The target was a GAF domain-containing protein from Sphingomonas.

Target sequence: MLDARADPVLVDLVDQARRKFGTGMAAVSVLSRDWEYLIAAAGVTSRTYSRRMSLCGHAIMTPRAVFCVEDARADPRFADNPVLIDGGQVRFYAGAPLVDADTLPLGTFCVFDRIPRNDFGAYERMQLQQMSEAVMIRLAERRQALS

Starting binder sequence: PPFLKTQAGIFLLIVFDFIGDIDEEMIERIDELTEEEQLKFADFVMKKLAEEGDKVNGPKEYSAEESHDLFDEFKAQ

All structures, and all judgements of whether a change strengthened, weakened or preserved binding, were computed rather than measured.

## Variant 1

M46F + V56E + K60E altered the binder's third helix and the following loop. Met46 had rested on target Trp35, Tyr37 and Thr48, Val56 had packed near and paired backbones with target Thr45, and Lys60 had grazed target Arg5. Predicted affinity was much lower, and the starting sequence remained the working design. Phe46 kept the methionine's partners, but Glu56 made no stable contact, and binder Phe11 and Asp54 both lost target Tyr37. The rigid ring may have crowded its neighbours around that tyrosine.

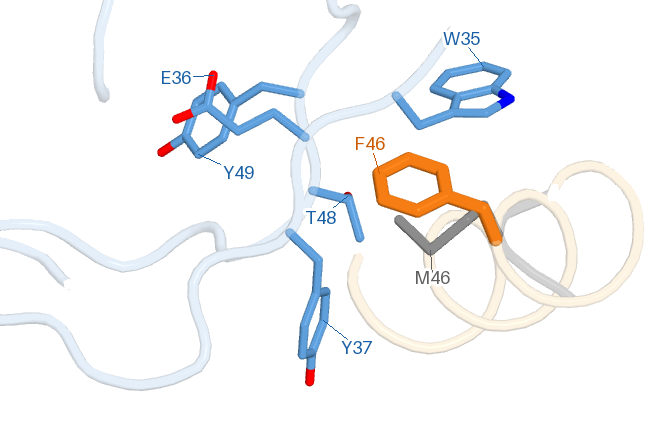
M46F beside target Trp35, Tyr37 and Thr48, with the old side chain in gray, the new one in orange and target residues in blue. Dashes in these pictures mark polar contacts in a single prediction; only those that persist from model to model count as bonds in the text.

## Variant 2

A50L + K60P replaced a third-helix alanine and a loop lysine that had only brushed target Thr48 and Arg5, respectively. Predicted affinity was essentially unchanged, and neither substitution was kept. Leu50 reached target Trp35 and Thr48, and the Pro60 backbone hydrogen-bonded to target Arg5. Lost contacts with target Thr45, Arg47 and Leu146 may have offset these gains.

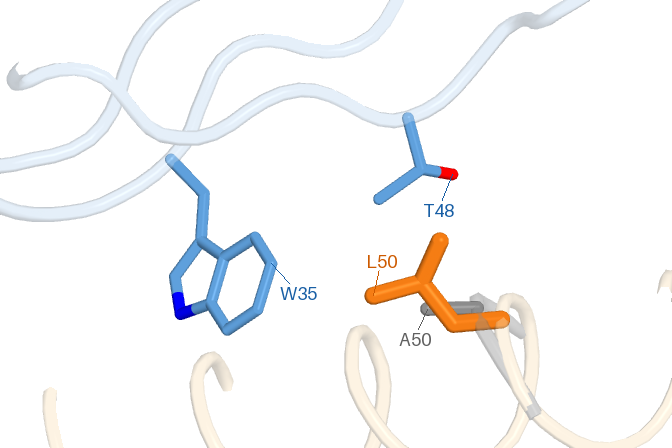
A50L with target Trp35 and Thr48.

## Variant 3

F11L + F18Y changed two aromatics of the binder's first helix. Phe11 had covered target Val30, Leu31, Ser32 and Tyr37, and Phe18 had lain against target Asp7, Leu10, Ile39, Leu139 and Arg142. The pair lowered predicted affinity and was discarded. Leu11 retained only target Val30 and Ser32, while Tyr18 left target Leu10 and Leu139 and hydrogen-bonded to target Asp3. Either the smaller side chain or the added hydroxyl could have weakened the hydrophobic packing.

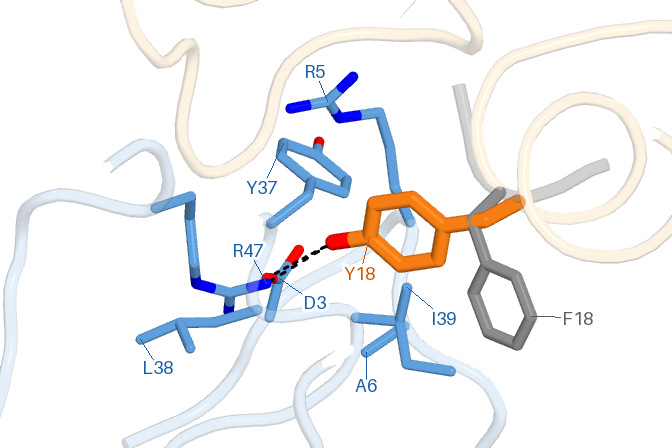
F18Y among target Asp3, Ala6, Tyr37 and Ile39.

## Variant 4

F18K + D54V + N57H combined a change at binder Phe18, which contacted target Leu10, Ile39 and Leu139, with two in the loop. There, Asp54 had hydrogen-bonded to target Tyr37 and the Arg47 backbone, while Asn57 had no regular partner. Predicted affinity fell sharply, and the variant was dropped. No reliable binding geometry emerged. A charge in a largely nonpolar site and the removal of a hydrogen-bonding carboxylate were both plausible causes.

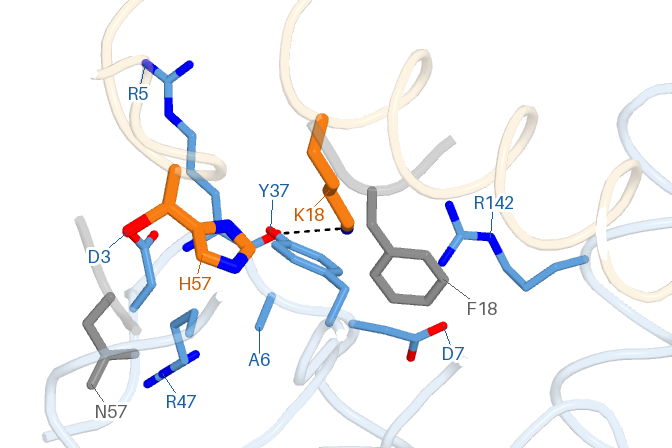
F18K and N57H with target residues including Asp7, Tyr37, Arg47 and Arg142.

## Variant 5

In I14R + D43F, the replaced first-helix isoleucine had packed against target Val30 and Ile39. The third-helix aspartate had hydrogen-bonded to target Trp35 while lying near the like-charged target Asp34. A far lower predicted affinity left the working design as it was. The complex could not be modelled with confidence. Arginine was probably ill suited to the aliphatic patch, and phenylalanine could not supply the hydrogen bond.

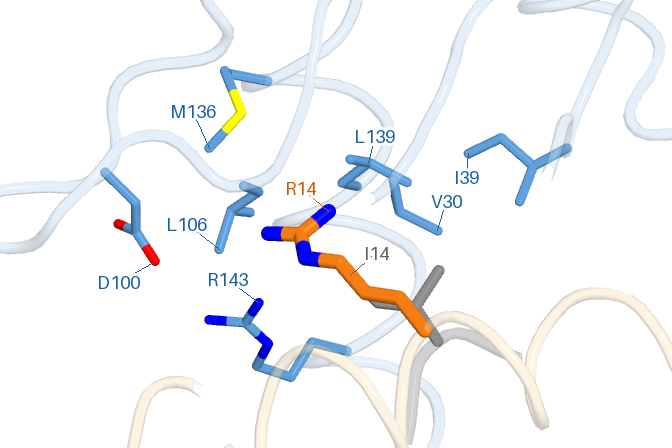
I14R, superposed on the earlier design's pose, near target Val30, Ile39, Leu106 and Leu139.

## Variant 6

L39N + D43S modified the binder's third helix, where Leu39 had leaned on target Arg33 and Asp43 had bonded to target Trp35 beside Asp34. Predicted affinity was higher, and this became the working design. Asn39 stayed against target Arg33 and added a hydrogen bond to its backbone. Ser43 preserved the bond to target Trp35 without a negative charge. Relief of repulsion and the new bond may both have helped.

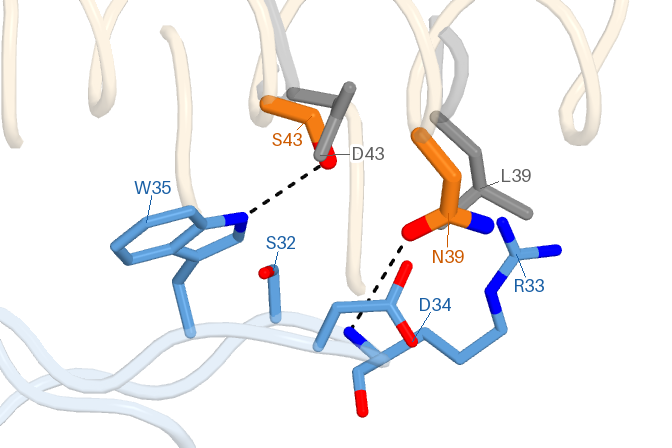
L39N and D43S alongside target Ser32, Arg33, Asp34 and Trp35.

## Variant 7

A42E + M46Q + P59D introduced three polar side chains into the binder. In the third helix, Ala42 had skimmed target Ser32 and Met46 had packed on target Trp35 and Tyr37; loop residue Pro59 had touched target Asp3. The combination was rejected, with much lower predicted affinity. Glu42 hydrogen-bonded to target Ser32, but Gln46 lost target Tyr37 and Asp59 lost target Asp3. Poorer nonpolar coverage of the aromatics, or renewed negative charge near target Asp34, may have outweighed the added bond.

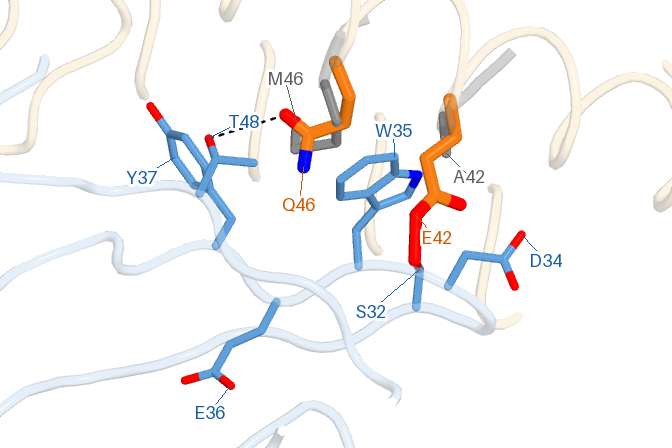
A42E and M46Q near target Ser32, Asp34, Trp35 and Tyr37.

## Variant 8

L4F + M46I + V56P replaced binder Leu4, which had no lasting contact, Met46 on target Trp35 and Tyr37, and Val56, which was hydrogen-bonded to target Thr45 and Arg47. Predicted affinity stayed about level, and the working design was retained. Ile46 covered both aromatics and target Thr48, suggesting that another aliphatic residue could serve there. Phe4 and Pro56 made no persistent contacts. Proline lacks a backbone NH, so the loss of pairing was reasonable, but the contacts did not explain why it was tolerated.

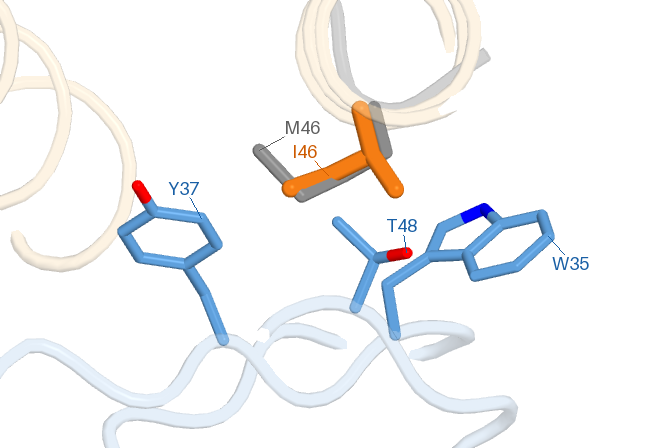
M46I against target Trp35, Tyr37 and Thr48.

## Variant 9

P1I + G20A changed the binder's unengaged N-terminal proline and a loop glycine at the edge of target Arg5. There was no appreciable shift in predicted affinity, and the pair was set aside. Ile1 touched target Ser147, and the backbones of binder Asp17, Phe18 and Ala20 bonded to target Arg5. Packing on target Leu139 and Leu146 diminished, perhaps cancelling the benefit.

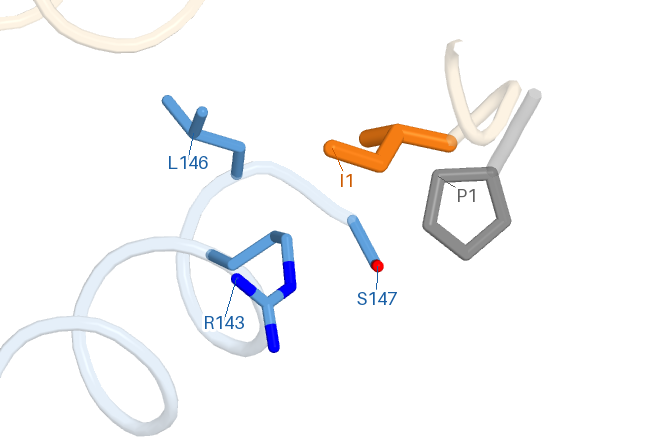
P1I near target Arg143, Leu146 and Ser147.

## Variant 10

I22D + K55Y altered two binder loops. Ile22 had contacted target Leu146, while Lys55 had lain on target Thr45 and bonded through its backbone to target Arg47. Predicted affinity declined, so neither was adopted. Asp22 remained against the leucine, probably a poor partner for a carboxylate, and the bulky Tyr55 lost the backbone bond and scarcely reached the threonine.

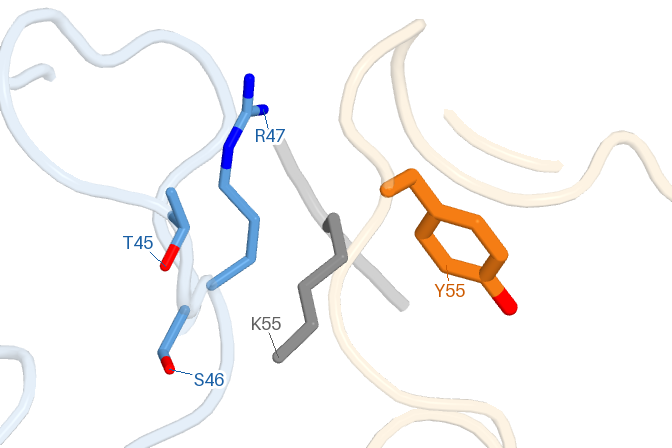
K55Y beside target Thr45, Ser46 and Arg47.

## Variant 11

Q7R + A50Q + P59G spanned the binder's first helix, third helix and following loop. Gln7 had hydrogen-bonded to the backbone of target Pro105, Ala50 had minimal contact with target Thr48, and Pro59 had rested on target Asp3. Predicted affinity rose, and all three were carried forward. Arg7 kept the bond and packed on target Leu104, despite the nearby positive charge of target Arg51. Gln50 extended to target Trp35 and Thr48, whereas Gly59 made little contact. The longer side chains may have helped, although leucine at position 50 had reached the same partners without a net gain.

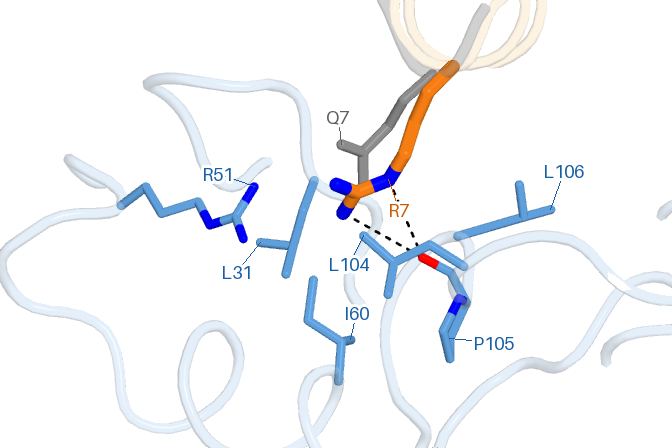
Q7R among target Leu31, Arg51, Leu104 and Pro105.

## Variant 12

K55T + S67Q replaced the loop lysine whose backbone bonded to target Arg47 and a fourth-helix serine with no steady partner. With higher predicted affinity, this variant became the working design. Thr55 kept the bond and packed on target Thr45, while Gln67 stayed off the interface. Binder Phe18 also traded target Asp7, Leu10 and Leu139 for Arg5, Tyr37 and Arg47. A compact, β-branched threonine may have steadied the extended backbone, although its effect was not isolated.

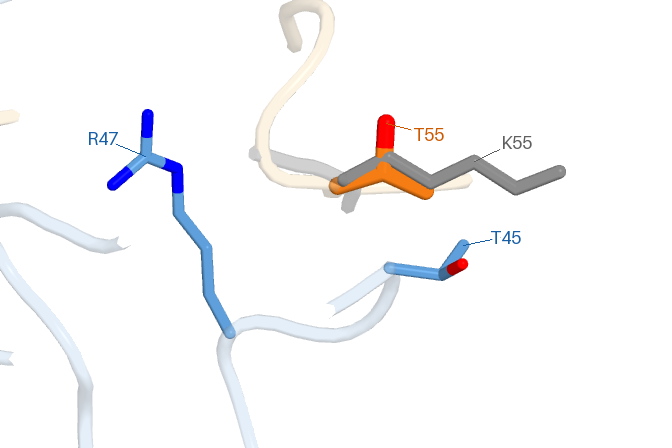
K55T with target Thr45 and Arg47.

## Variant 13

F18Y + T55L revisited binder Phe18, now against target Arg5, Tyr37, Ile39 and Arg47, and Thr55, which engaged target Thr45 and Arg47. Predicted affinity was lower, and the variant was not kept. Tyr18 added hydrogen bonds to target Asp3 and Arg47, and Leu55 preserved the threonine's contacts, so local interactions offered little explanation. As in variant 3, the hydroxyl's bonds may not have repaid the cost of removing it from water.

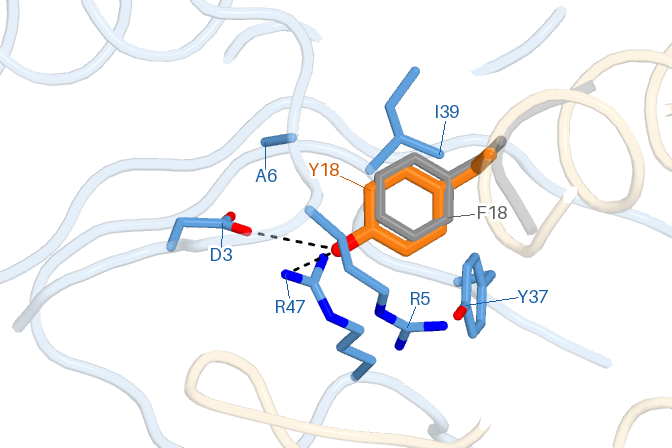
F18Y surrounded by target Asp3, Arg5, Tyr37, Ile39 and Arg47.

## Variant 14

K5Y + I10L exchanged binder Lys5, a loop residue marginally touching target Leu104, and first-helix Ile10, which sat on target Leu106. Predicted affinity was comparable, and the working design stood. Tyr5 remained peripheral, and Leu10 only brushed target Leu104 and Arg143. New packing of binder Leu13 on target Leu146 may have compensated.

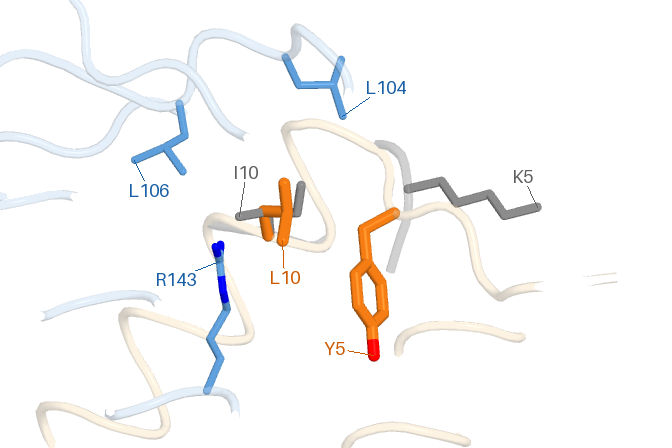
K5Y and I10L near target Leu104, Leu106 and Arg143.

## Variant 15

R7Q + N39L restored two starting residues. Binder Arg7 had packed on target Leu31 and bonded to the target Pro105 backbone, and Asn39 had bonded to the target Arg33 backbone. The reversion reduced predicted affinity and was discarded. Both hydrogen bonds disappeared, and binder Phe18 returned to its earlier partners. This suggested that at least one of the two replaced residues was useful, without showing which.

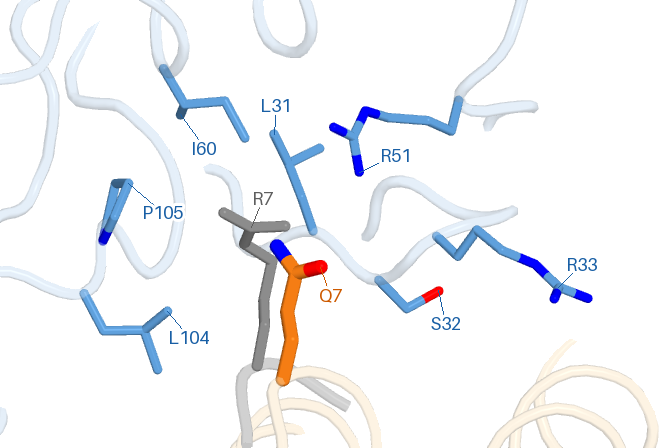
R7Q with target Leu31, Arg51, Ile60 and Pro105.

## Variant 16

V15F + L49F + V56L enlarged three hydrophobic binder residues. Helical Val15 and Leu49 had both touched target Tyr37, and loop residue Val56 had packed on target Val44 and bonded to target Thr45 and Arg47. Predicted affinity was lower, so the smaller residues stayed. Both phenylalanines contacted target Tyr37, but binder Phe18 lost it, suggesting crowding. Leu56 retained some packing but neither backbone bond.

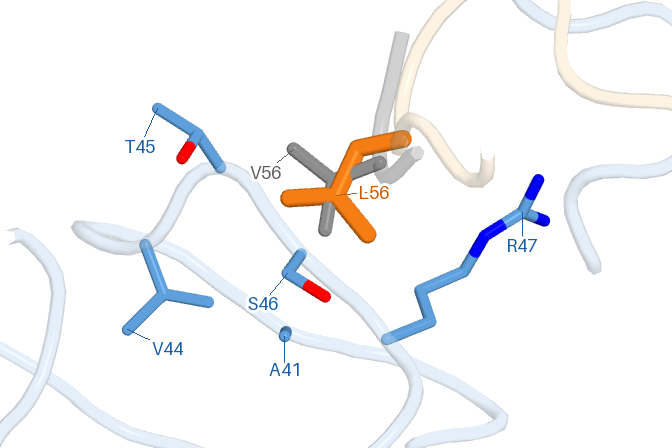
V56L beside target Ala41, Val44, Thr45 and Arg47.

## Variant 17

F11Y + I22V made conservative changes to binder Phe11, on target Val30, Leu31, Ser32 and Tyr37, and Ile22, on target Leu146. Predicted affinity hardly differed, and neither was carried forward. Both new residues kept the same partners. Together with variants 3 and 10, this was consistent with a preference for a ring at position 11 and a nonpolar residue at position 22.

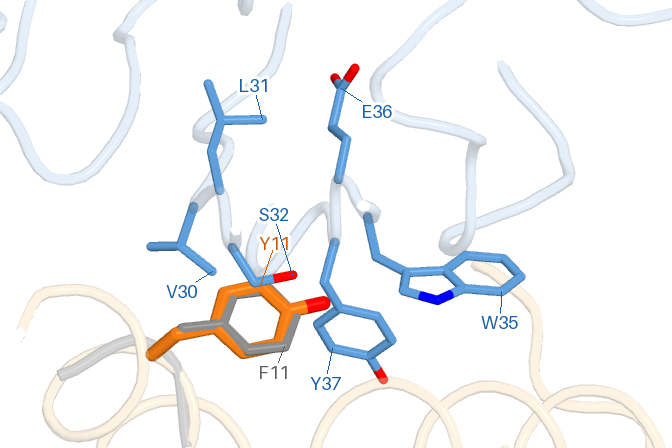
F11Y against target Val30, Leu31, Ser32 and Tyr37.

## Final design and target preferences

Variant 12 was the best design overall, carrying Q7R + L39N + D43S + A50Q + K55T + P59G + S67Q. Its interface was modelled confidently, and its predicted affinity was much higher than that of the starting binder.

Final binder sequence: PPFLKTRAGIFLLIVFDFIGDIDEEMIERIDELTEEEQNKFASFVMKKLQEEGDTVNGGKEYSAEEQHDLFDEFKAQ

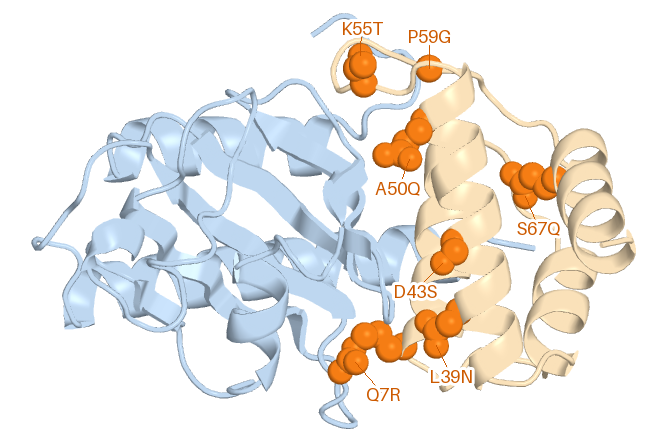
The final complex, with the target in pale blue, the binder in pale orange and side chains that differ from the start as orange spheres.

Because substitutions were always combined, preferences at single positions remained inferences. The predictions favored a hydrophobic core over target Val30, Trp35, Tyr37 and Ile39. On the binder, this meant an aromatic at position 11, phenylalanine at 18, and aliphatic residues at 14, 15, 46 and 49, with a further nonpolar residue at 22 against target Leu146.

Around that core, they favored polar binder residues: Arg7 bonding to the target Pro105 backbone, Asn39 to the target Arg33 backbone, a small neutral Ser43 to target Trp35, and Gln50 to target Thr48. Binder Asp17 and Asp54 were retained as salt-bridge partners of target Arg142 and Arg5. The compact Thr55 and Val56 ran along target Thr45 and Arg47, although Val56 was dispensable in one combination.

The predictions disfavored variants that put charged or polar groups on the hydrophobic patches, added bulk around target Tyr37 or at binder position 55, or placed acidic residues near target Asp34. Extra peripheral contacts or hydrogen bonds did not reliably raise predicted affinity.